The target is the All1943 protein from Nostocaceae.

Target sequence: MSSKNTTMLSCDWPIEQLPGLSQEEQSRLQNCGIQTTAGLVKQGKTLESRLALASRLQVHPQYVNKWIALADLARIPGVGTQYCGLLLHAGVASVAQLAQIPTHRLHKQILRLQVATLQRRDLCPAIELVQQWSQQANMVNGQQSTVNS

Starting nanobody, numbered sequentially along the chain: QVQLVESGGGSVQAGGSLRLSCAASGNTYDLYVMGWFRQAPGKEREGVAALGVLVGNKYYADSVKGRFTVSLDNAKNTVYLQMNSLKPEDTALYYCAASPQAFGDEVLDEGFYQYWGQGTQVTVSA

The predicted pose of the binder on its target:
Amino acid sequence: MSSKNTTMLSCDWPIEQLPGLSQEEQSRLQNCGIQTTAGLVKQGKTLESRLALASRLQVHPQYVNKWIALADLARIPGVGTQYCGLLLHAGVASVAQLAQIPTHRLHKQILRLQVATLQRRDLCPAIELVQQWSQQANMVNGQQSTVNS
Amino acid sequence: QVQLVESGGGSVQAGGSLRLSCAASGNTYDLYVMGWFRQAPGKEREGVAALGVLVGNKYYADSVKGRFTVSLDNAKNTVYLQMNSLKPEDTALYYCAASPQAFGDEVLDEGFYQYWGQGTQVTVSA
């Protein structure tokens, strides 16, 4: 059985699986034609489109920026909807940022967060999983540039 | 180009309260952390409080925990520092700062910040 040298594809999720949105916020996004995390990331490509979306949704642009950050991070297969919120709380706001952060620094920051907030060190992702996130972020970031070019 | 303008400084007796405001203008949409710093005469500038813009997480220097509260009003692009139970050692020039960086271990370190206001004086008399 040969090794598979396959570039990992980004994930796309229904908007209702993204954490941190109320049912009303989900419905408003869907009514604007945004059904998936990929659709949300696309709307967030420019400042003008982010502001236009915030106006249509009748929310402050900060909420749109937060949701786009979560949707962007969720594209990473190892992160998904399970860990995008954790990464945002650790101060990671995009796939591009995740790709640049050294694994040991990110893991240390997540451990500090889990200990300080939840007192559940056992819930901290293993460093190997965090390393996988960094590797996958580099693949998704490079693949997205290729697709958009 | 981001501009930060502080206001709300003044003189107050020990035990009193002040609220500092920092209005941000310009290209503020990519700012991820807002912070407050202070510099007493003859001392180095030190971090006082900081706030992450996206999730609202707050950070405080040990010397001000329980007395100071940082907050953000997104509608006005304004960050506040509510200062209660003021002491003479809180006397300083207070600066607002902002960073386009989201990740950092040391959000109370001035090297983390790219944009700075000109400061507002707070004087606390005994």

All structures and binding effects described here come from computation rather than measurement.

The first trial is F103V, in the binder's CDR3. F103 forms a backbone-to-backbone hydrogen bond with target G91 and rests against G91, I101, L106 and Q109. The predicted verdict on F103V is that binding worsens. The complex can no longer be modelled with confidence. Valine is probably too short to cover the surface that the ring spans, and F103 stays.

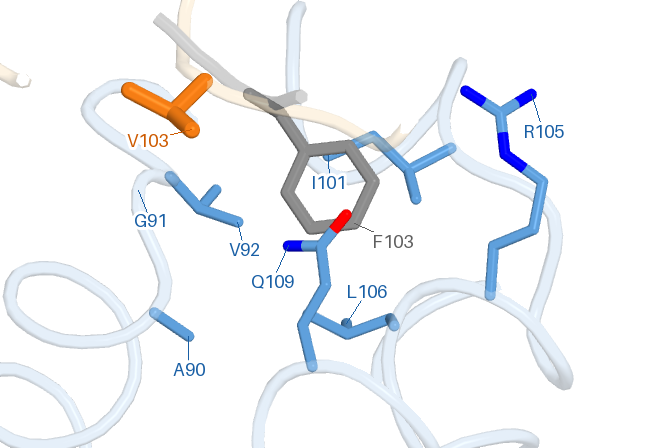
F103V near target G91, I101, L106 and Q109, with the old side chain in gray, the new one in orange and the target's residues in blue. These views use one predicted model apiece and draw its polar contacts as dashes; the description keeps to bonds found in a majority of the models.

Next comes V53W in CDR2, where the valine just grazes target Q62. The resulting binder is predicted to hold the target more loosely than the working design. No reliable binding arrangement emerges, perhaps because the bulky indole cannot fit where a small side chain sat.

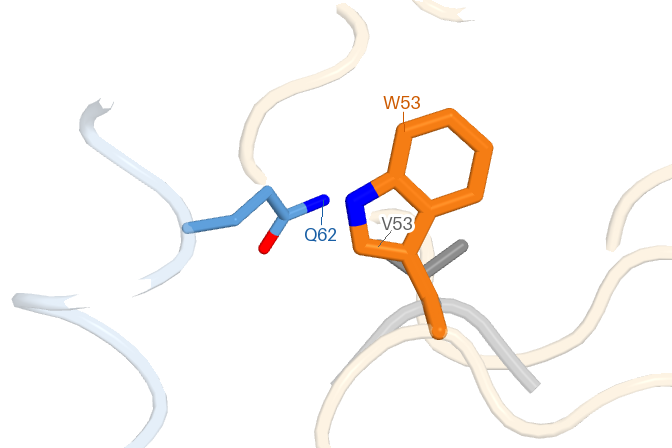
V53W beside target Q62.

Y32W enlarges a CDR1 tyrosine that lightly touches target A93. With Y32W, the binder is expected to bind less tightly. Its placement on the target becomes uncertain, so there are no new contacts to interpret, though the wider ring may crowd this spot.

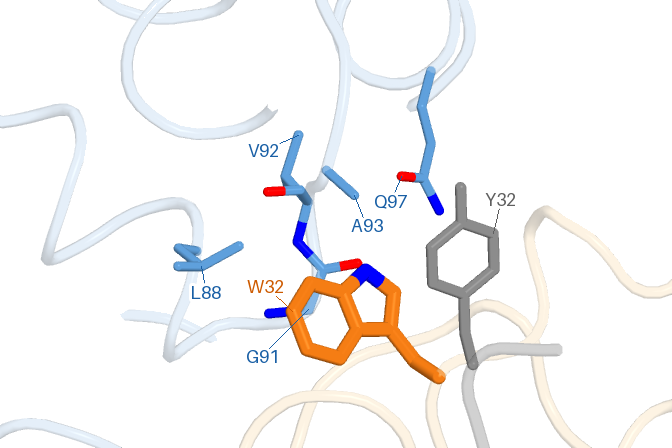
Y32W with target L88, G91, V92, A93 and Q97.

V55Y replaces a CDR2 valine that sits against target L88 and H89. With V55Y installed, the binder is predicted to be inferior. The modelled docking is again unreliable. A compact nonpolar group plausibly suits this patch better than a long ring tipped with a hydroxyl, and the starting sequence remains the working design.

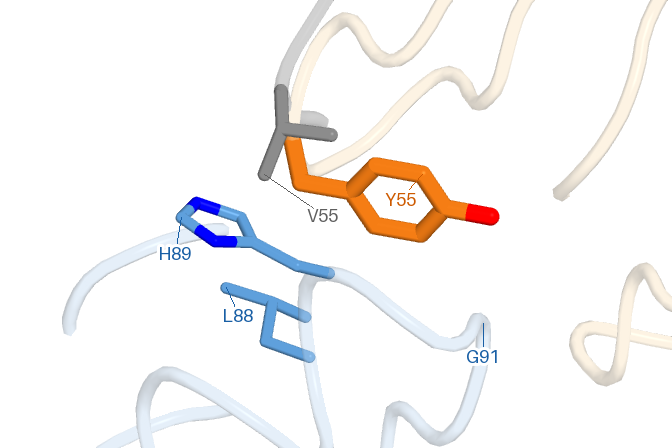
V55Y near target L88, H89 and G91.

A102S adds a hydroxyl to a CDR3 alanine that only skims target G91, A93 and Q97. The computed verdict on A102S is that binding improves greatly. The serine hydrogen-bonds to the backbone of G91 and to Q97. It likely succeeds by reaching polar partners that a methyl group cannot use, while adding almost no bulk. A102S joins the working design.

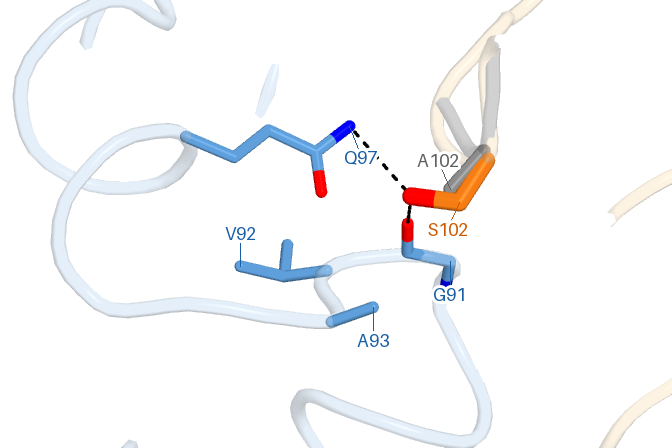
A102S among target G91, V92, A93 and Q97.

V53T alters a valine that, in the working design, lies against target Q62. This variant is predicted to bind about as tightly as the working design. The threonine touches Q62 more lightly, while binder L31 gains a backbone hydrogen bond to Q62 and binder Y59 a hydrogen bond to target Q109. Taken with V53W, this suggests that size matters more here than polarity. V53 is retained.

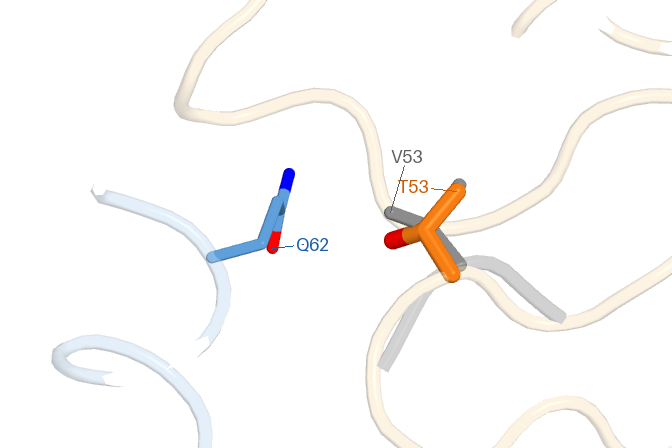
V53T beside target Q62.

Y59F removes the hydroxyl from a CDR2 tyrosine in faint contact with target Q109. With Y59F, the binder is expected to bind less tightly. The phenylalanine keeps the same faint contact, so the contacts do not explain the loss. The hydroxyl may offer an occasional polar interaction, and the tyrosine stays.

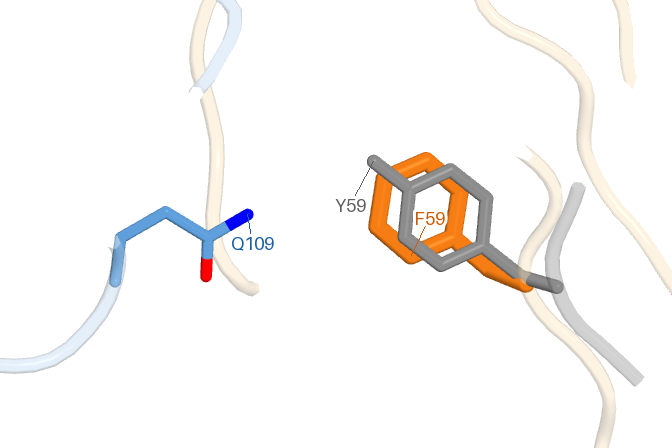
Y59F near target Q109.

F103N puts a small amide in place of the ring that now lies against target G91, I101, R105, L106 and Q109. With F103N installed, the binder is predicted to be far inferior, and no trustworthy complex forms in the model. Valine and asparagine could each supply the backbone hydrogen bond to G91 in principle, so both losses point to the large nonpolar ring as an anchor.

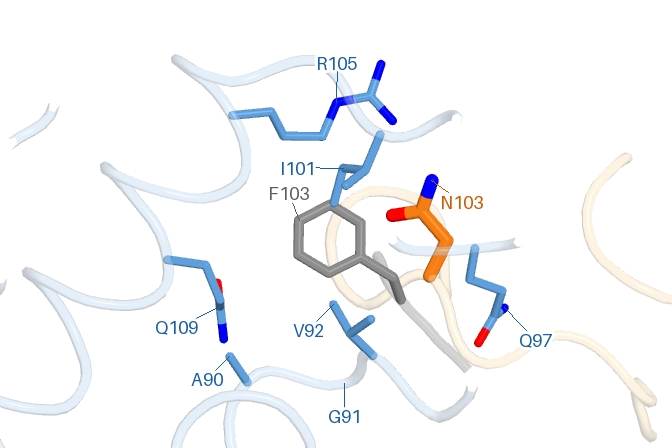
F103N with target G91, I101, R105 and Q109.

G52R adds a long, charged side chain at a CDR2 position with no lasting target contact. The predicted verdict on G52R is that binding improves. The arginine brushes target H89, A90, G91 and Q109. Binder N57 gains a hydrogen bond to H89, and binder D105 shifts its salt bridge from target R105 to R112. Since the arginine's own contacts are light, it may help partly by settling its neighbours. G52R is carried forward.

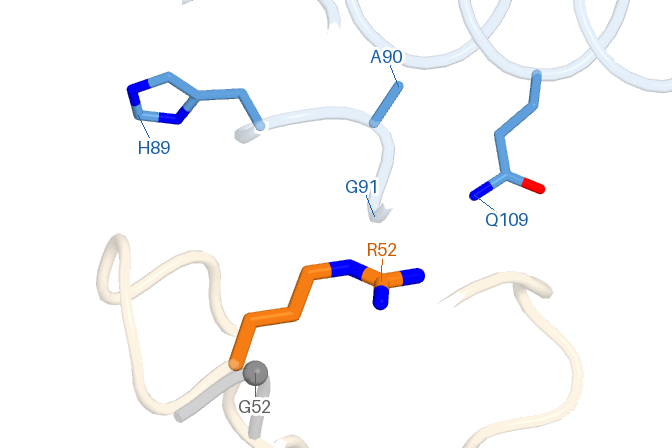
G52R near target H89, A90, G91 and Q109.

R52Y then exchanges that arginine, with its light contacts along target H89 to G91 and Q109, for an aromatic residue. The result is predicted to be a looser binder than the working design. The tyrosine presses on G91 alone, and binder N57 settles against H89. Binder Y32 loses its contact with target A93, and binder D105 returns from target R112 to R105. A rigid ring may fit less easily than a flexible chain, so R52 stays.

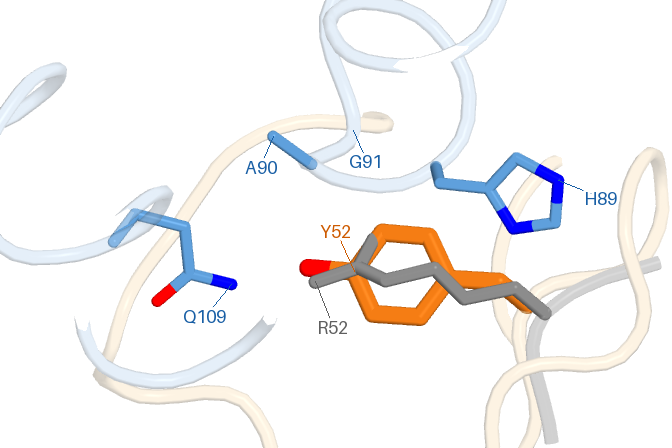
R52Y near target H89, A90, G91 and Q109.

L31I moves the branch point of a CDR1 leucine that hardly reaches target Q62. With L31I, the binder is expected to bind about as tightly. The isoleucine is just as peripheral, which probably explains the indifference, although binder N57 gains contact with target H89. The change is not kept.

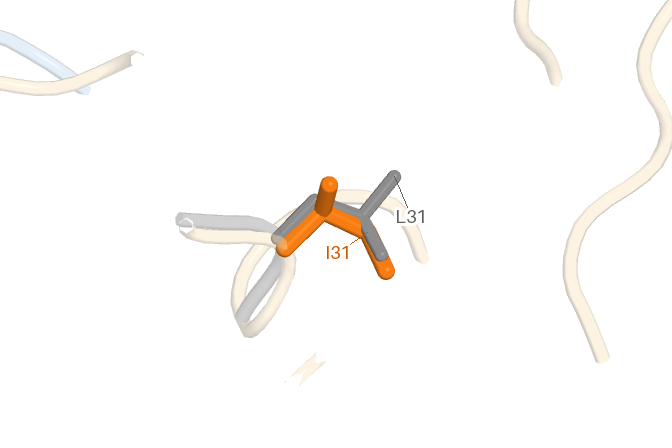
L31I, with no target residue close enough to be drawn.

D105I removes the CDR3 charge that pairs with target R112. With D105I installed, the binder is predicted to be roughly equivalent. The isoleucine leans on target Q109 instead. That contact may offset the lost salt bridge, or the bridge may be worth little, as is common for charges exposed to water. D105 remains.

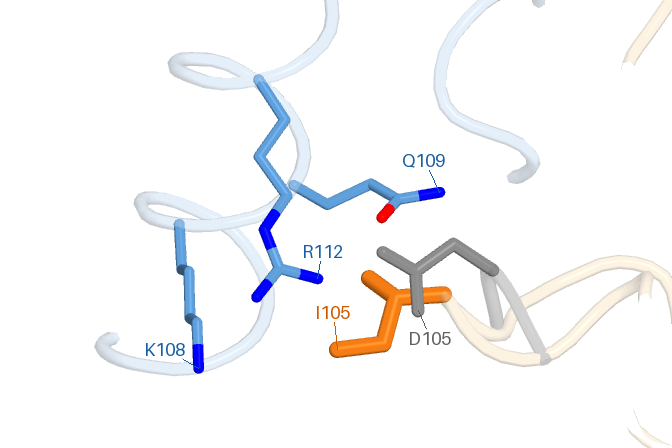
D105I near target K108, Q109 and R112.

L54F enlarges a CDR2 leucine nestled against target N65 and K66. The computed verdict on L54F is that binding worsens. The phenylalanine keeps those contacts, reaches target L88 and adds a backbone hydrogen bond to K66. The contacts alone do not account for the result, though the ring may be an awkward fit. Touching more of the target is no guarantee of a better prediction, and L54 stays.

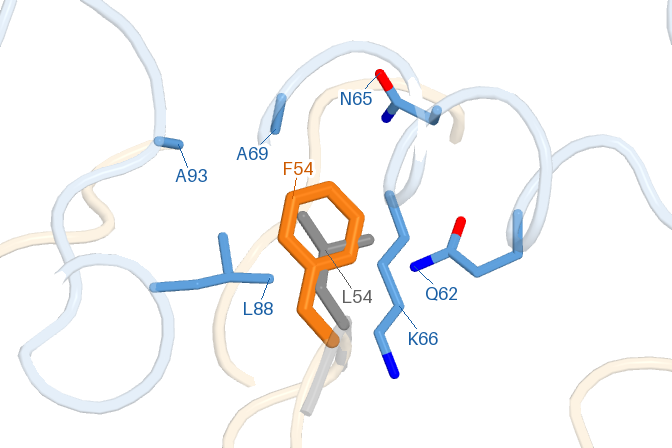
L54F among target Q62, N65, K66 and L88.

E106D shortens a CDR3 glutamate that forms a salt bridge with target R105. The resulting binder is predicted to hold the target more tightly than the working design. The aspartate has no steady contact itself, but binder D105 takes over the bridge to R105 and trades its bridge with target R112 for a backbone hydrogen bond to that residue. Binder G104 gains a backbone hydrogen bond to target Q109, while binder F103 loses contact with target V92. The shorter acid probably lets the loop lie more favorably along this helix. E106D enters the working design.

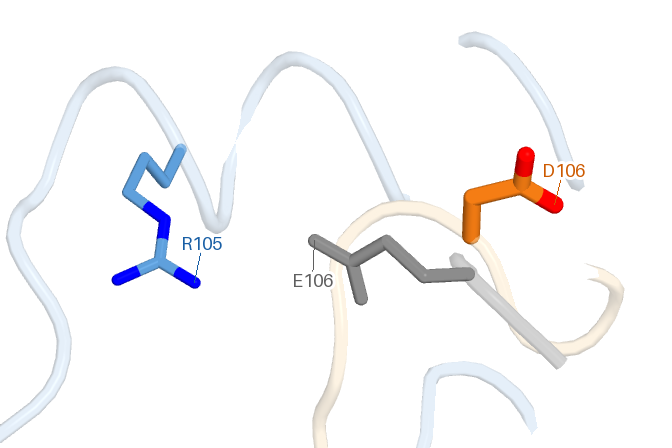
E106D near target R105.

L31F places a ring at the CDR1 position that only grazes target Q62. With L31F, the binder is expected to bind about as tightly. The phenylalanine makes the same marginal contact as leucine and isoleucine, suggesting that this side chain has little to grip. L31 is retained.

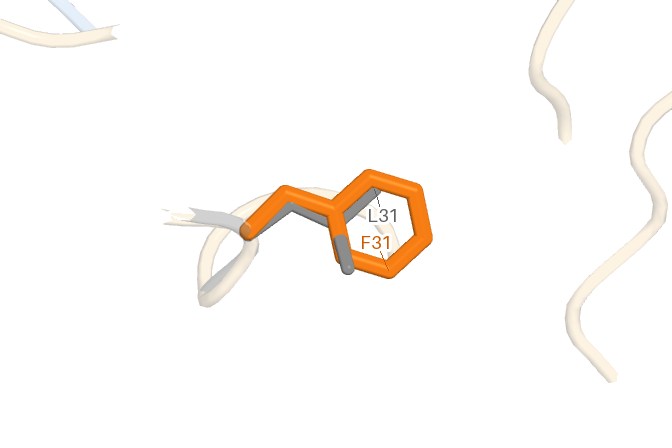
L31F, shown without target residues because none lies near enough.

N57L replaces a CDR2 asparagine that rests on target H89 and hydrogen-bonds to it, including to its backbone. With N57L installed, the binder is predicted to be about equivalent. The leucine gives up the hydrogen bonds but still lies against H89. Nonpolar contact from a similarly sized group may compensate, and the working design keeps N57.

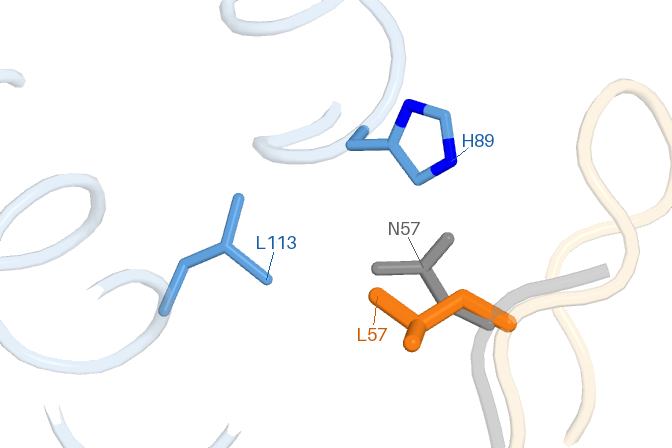
N57L near target H89 and L113.

G104Y adds a ring to the CDR3 glycine whose backbone hydrogen-bonds to target Q109. The predicted verdict on G104Y is that binding holds about steady. The tyrosine scarcely meets Q109, binder D105 picks up a backbone hydrogen bond to it, and binder N57 loses its bond to the backbone of target H89. The ring likely points away from the target, and G104 stays.

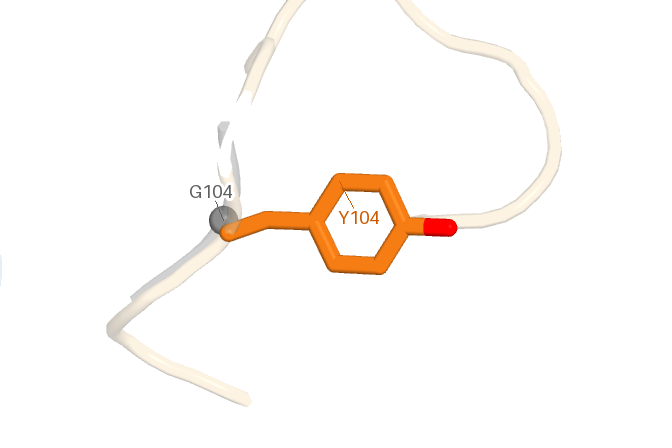
G104Y, with no target residue within drawing range.

Y32V shrinks the CDR1 tyrosine that now rests on target A93. This variant is predicted to bind more loosely than the working design. The valine makes no lasting contact, and binder Y29 loses a backbone hydrogen bond to target N65, although binder F103 regains contact with target V92. With both tryptophan and valine faring worse, tyrosine appears well sized for this spot and is kept.

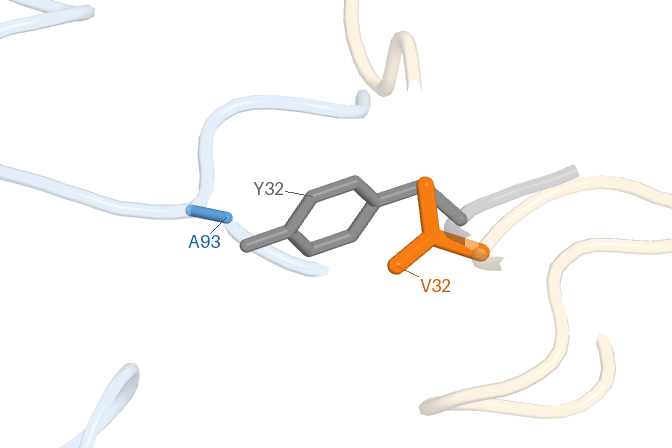
Y32V beside target A93.

The best design overall is G52R/A102S/E106D. It is predicted to bind far better than the starting nanobody, and its interface is modelled with confidence.

Final sequence: QVQLVESGGGSVQAGGSLRLSCAASGNTYDLYVMGWFRQAPGKEREGVAALRVLVGNKYYADSVKGRFTVSLDNAKNTVYLQMNSLKPEDTALYYCAASPQSFGDDVLDEGFYQYWGQGTQVTVSA

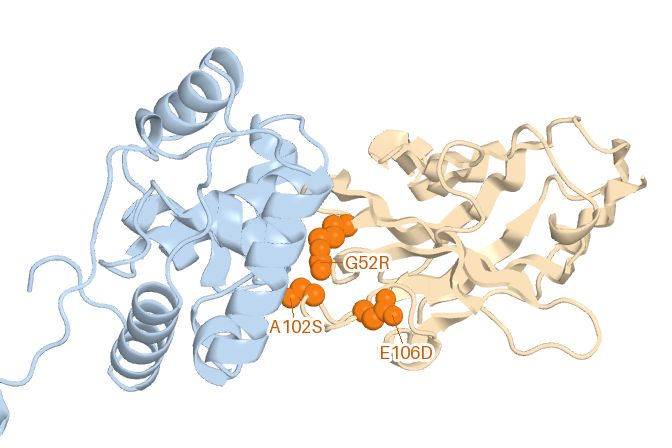
The final complex, with the target in pale blue, the binder in pale orange and the side chains changed by G52R/A102S/E106D as orange spheres.

Against this target, the predictions favor a CDR3 with a large nonpolar ring at binder position 103, covering target G91, I101, R105, L106 and Q109. Beside it, they favor a small hydroxyl-bearing residue at 102 that bonds to target G91 and Q97. Aspartate is preferred to glutamate at binder 106, apparently because it helps the loop meet target R105, Q109 and R112.

In the binder's CDR2, the predictions favor arginine at 52, a small side chain at 53 by target Q62, leucine at 54 against target N65 and K66, and valine at 55 against target L88 and H89. Tyrosine is preferred at binder 32 and 59. Binder Y29 lies on target L47, L51 and P61, and framework N74 meets target H60 and Q62, but neither was varied. Binder positions 31, 57, 104 and 105 tolerate the changes tried without a predicted gain. The changes to avoid are shrinking F103, resizing Y32, removing the hydroxyl of Y59 and placing aromatic rings at binder positions 52 to 55.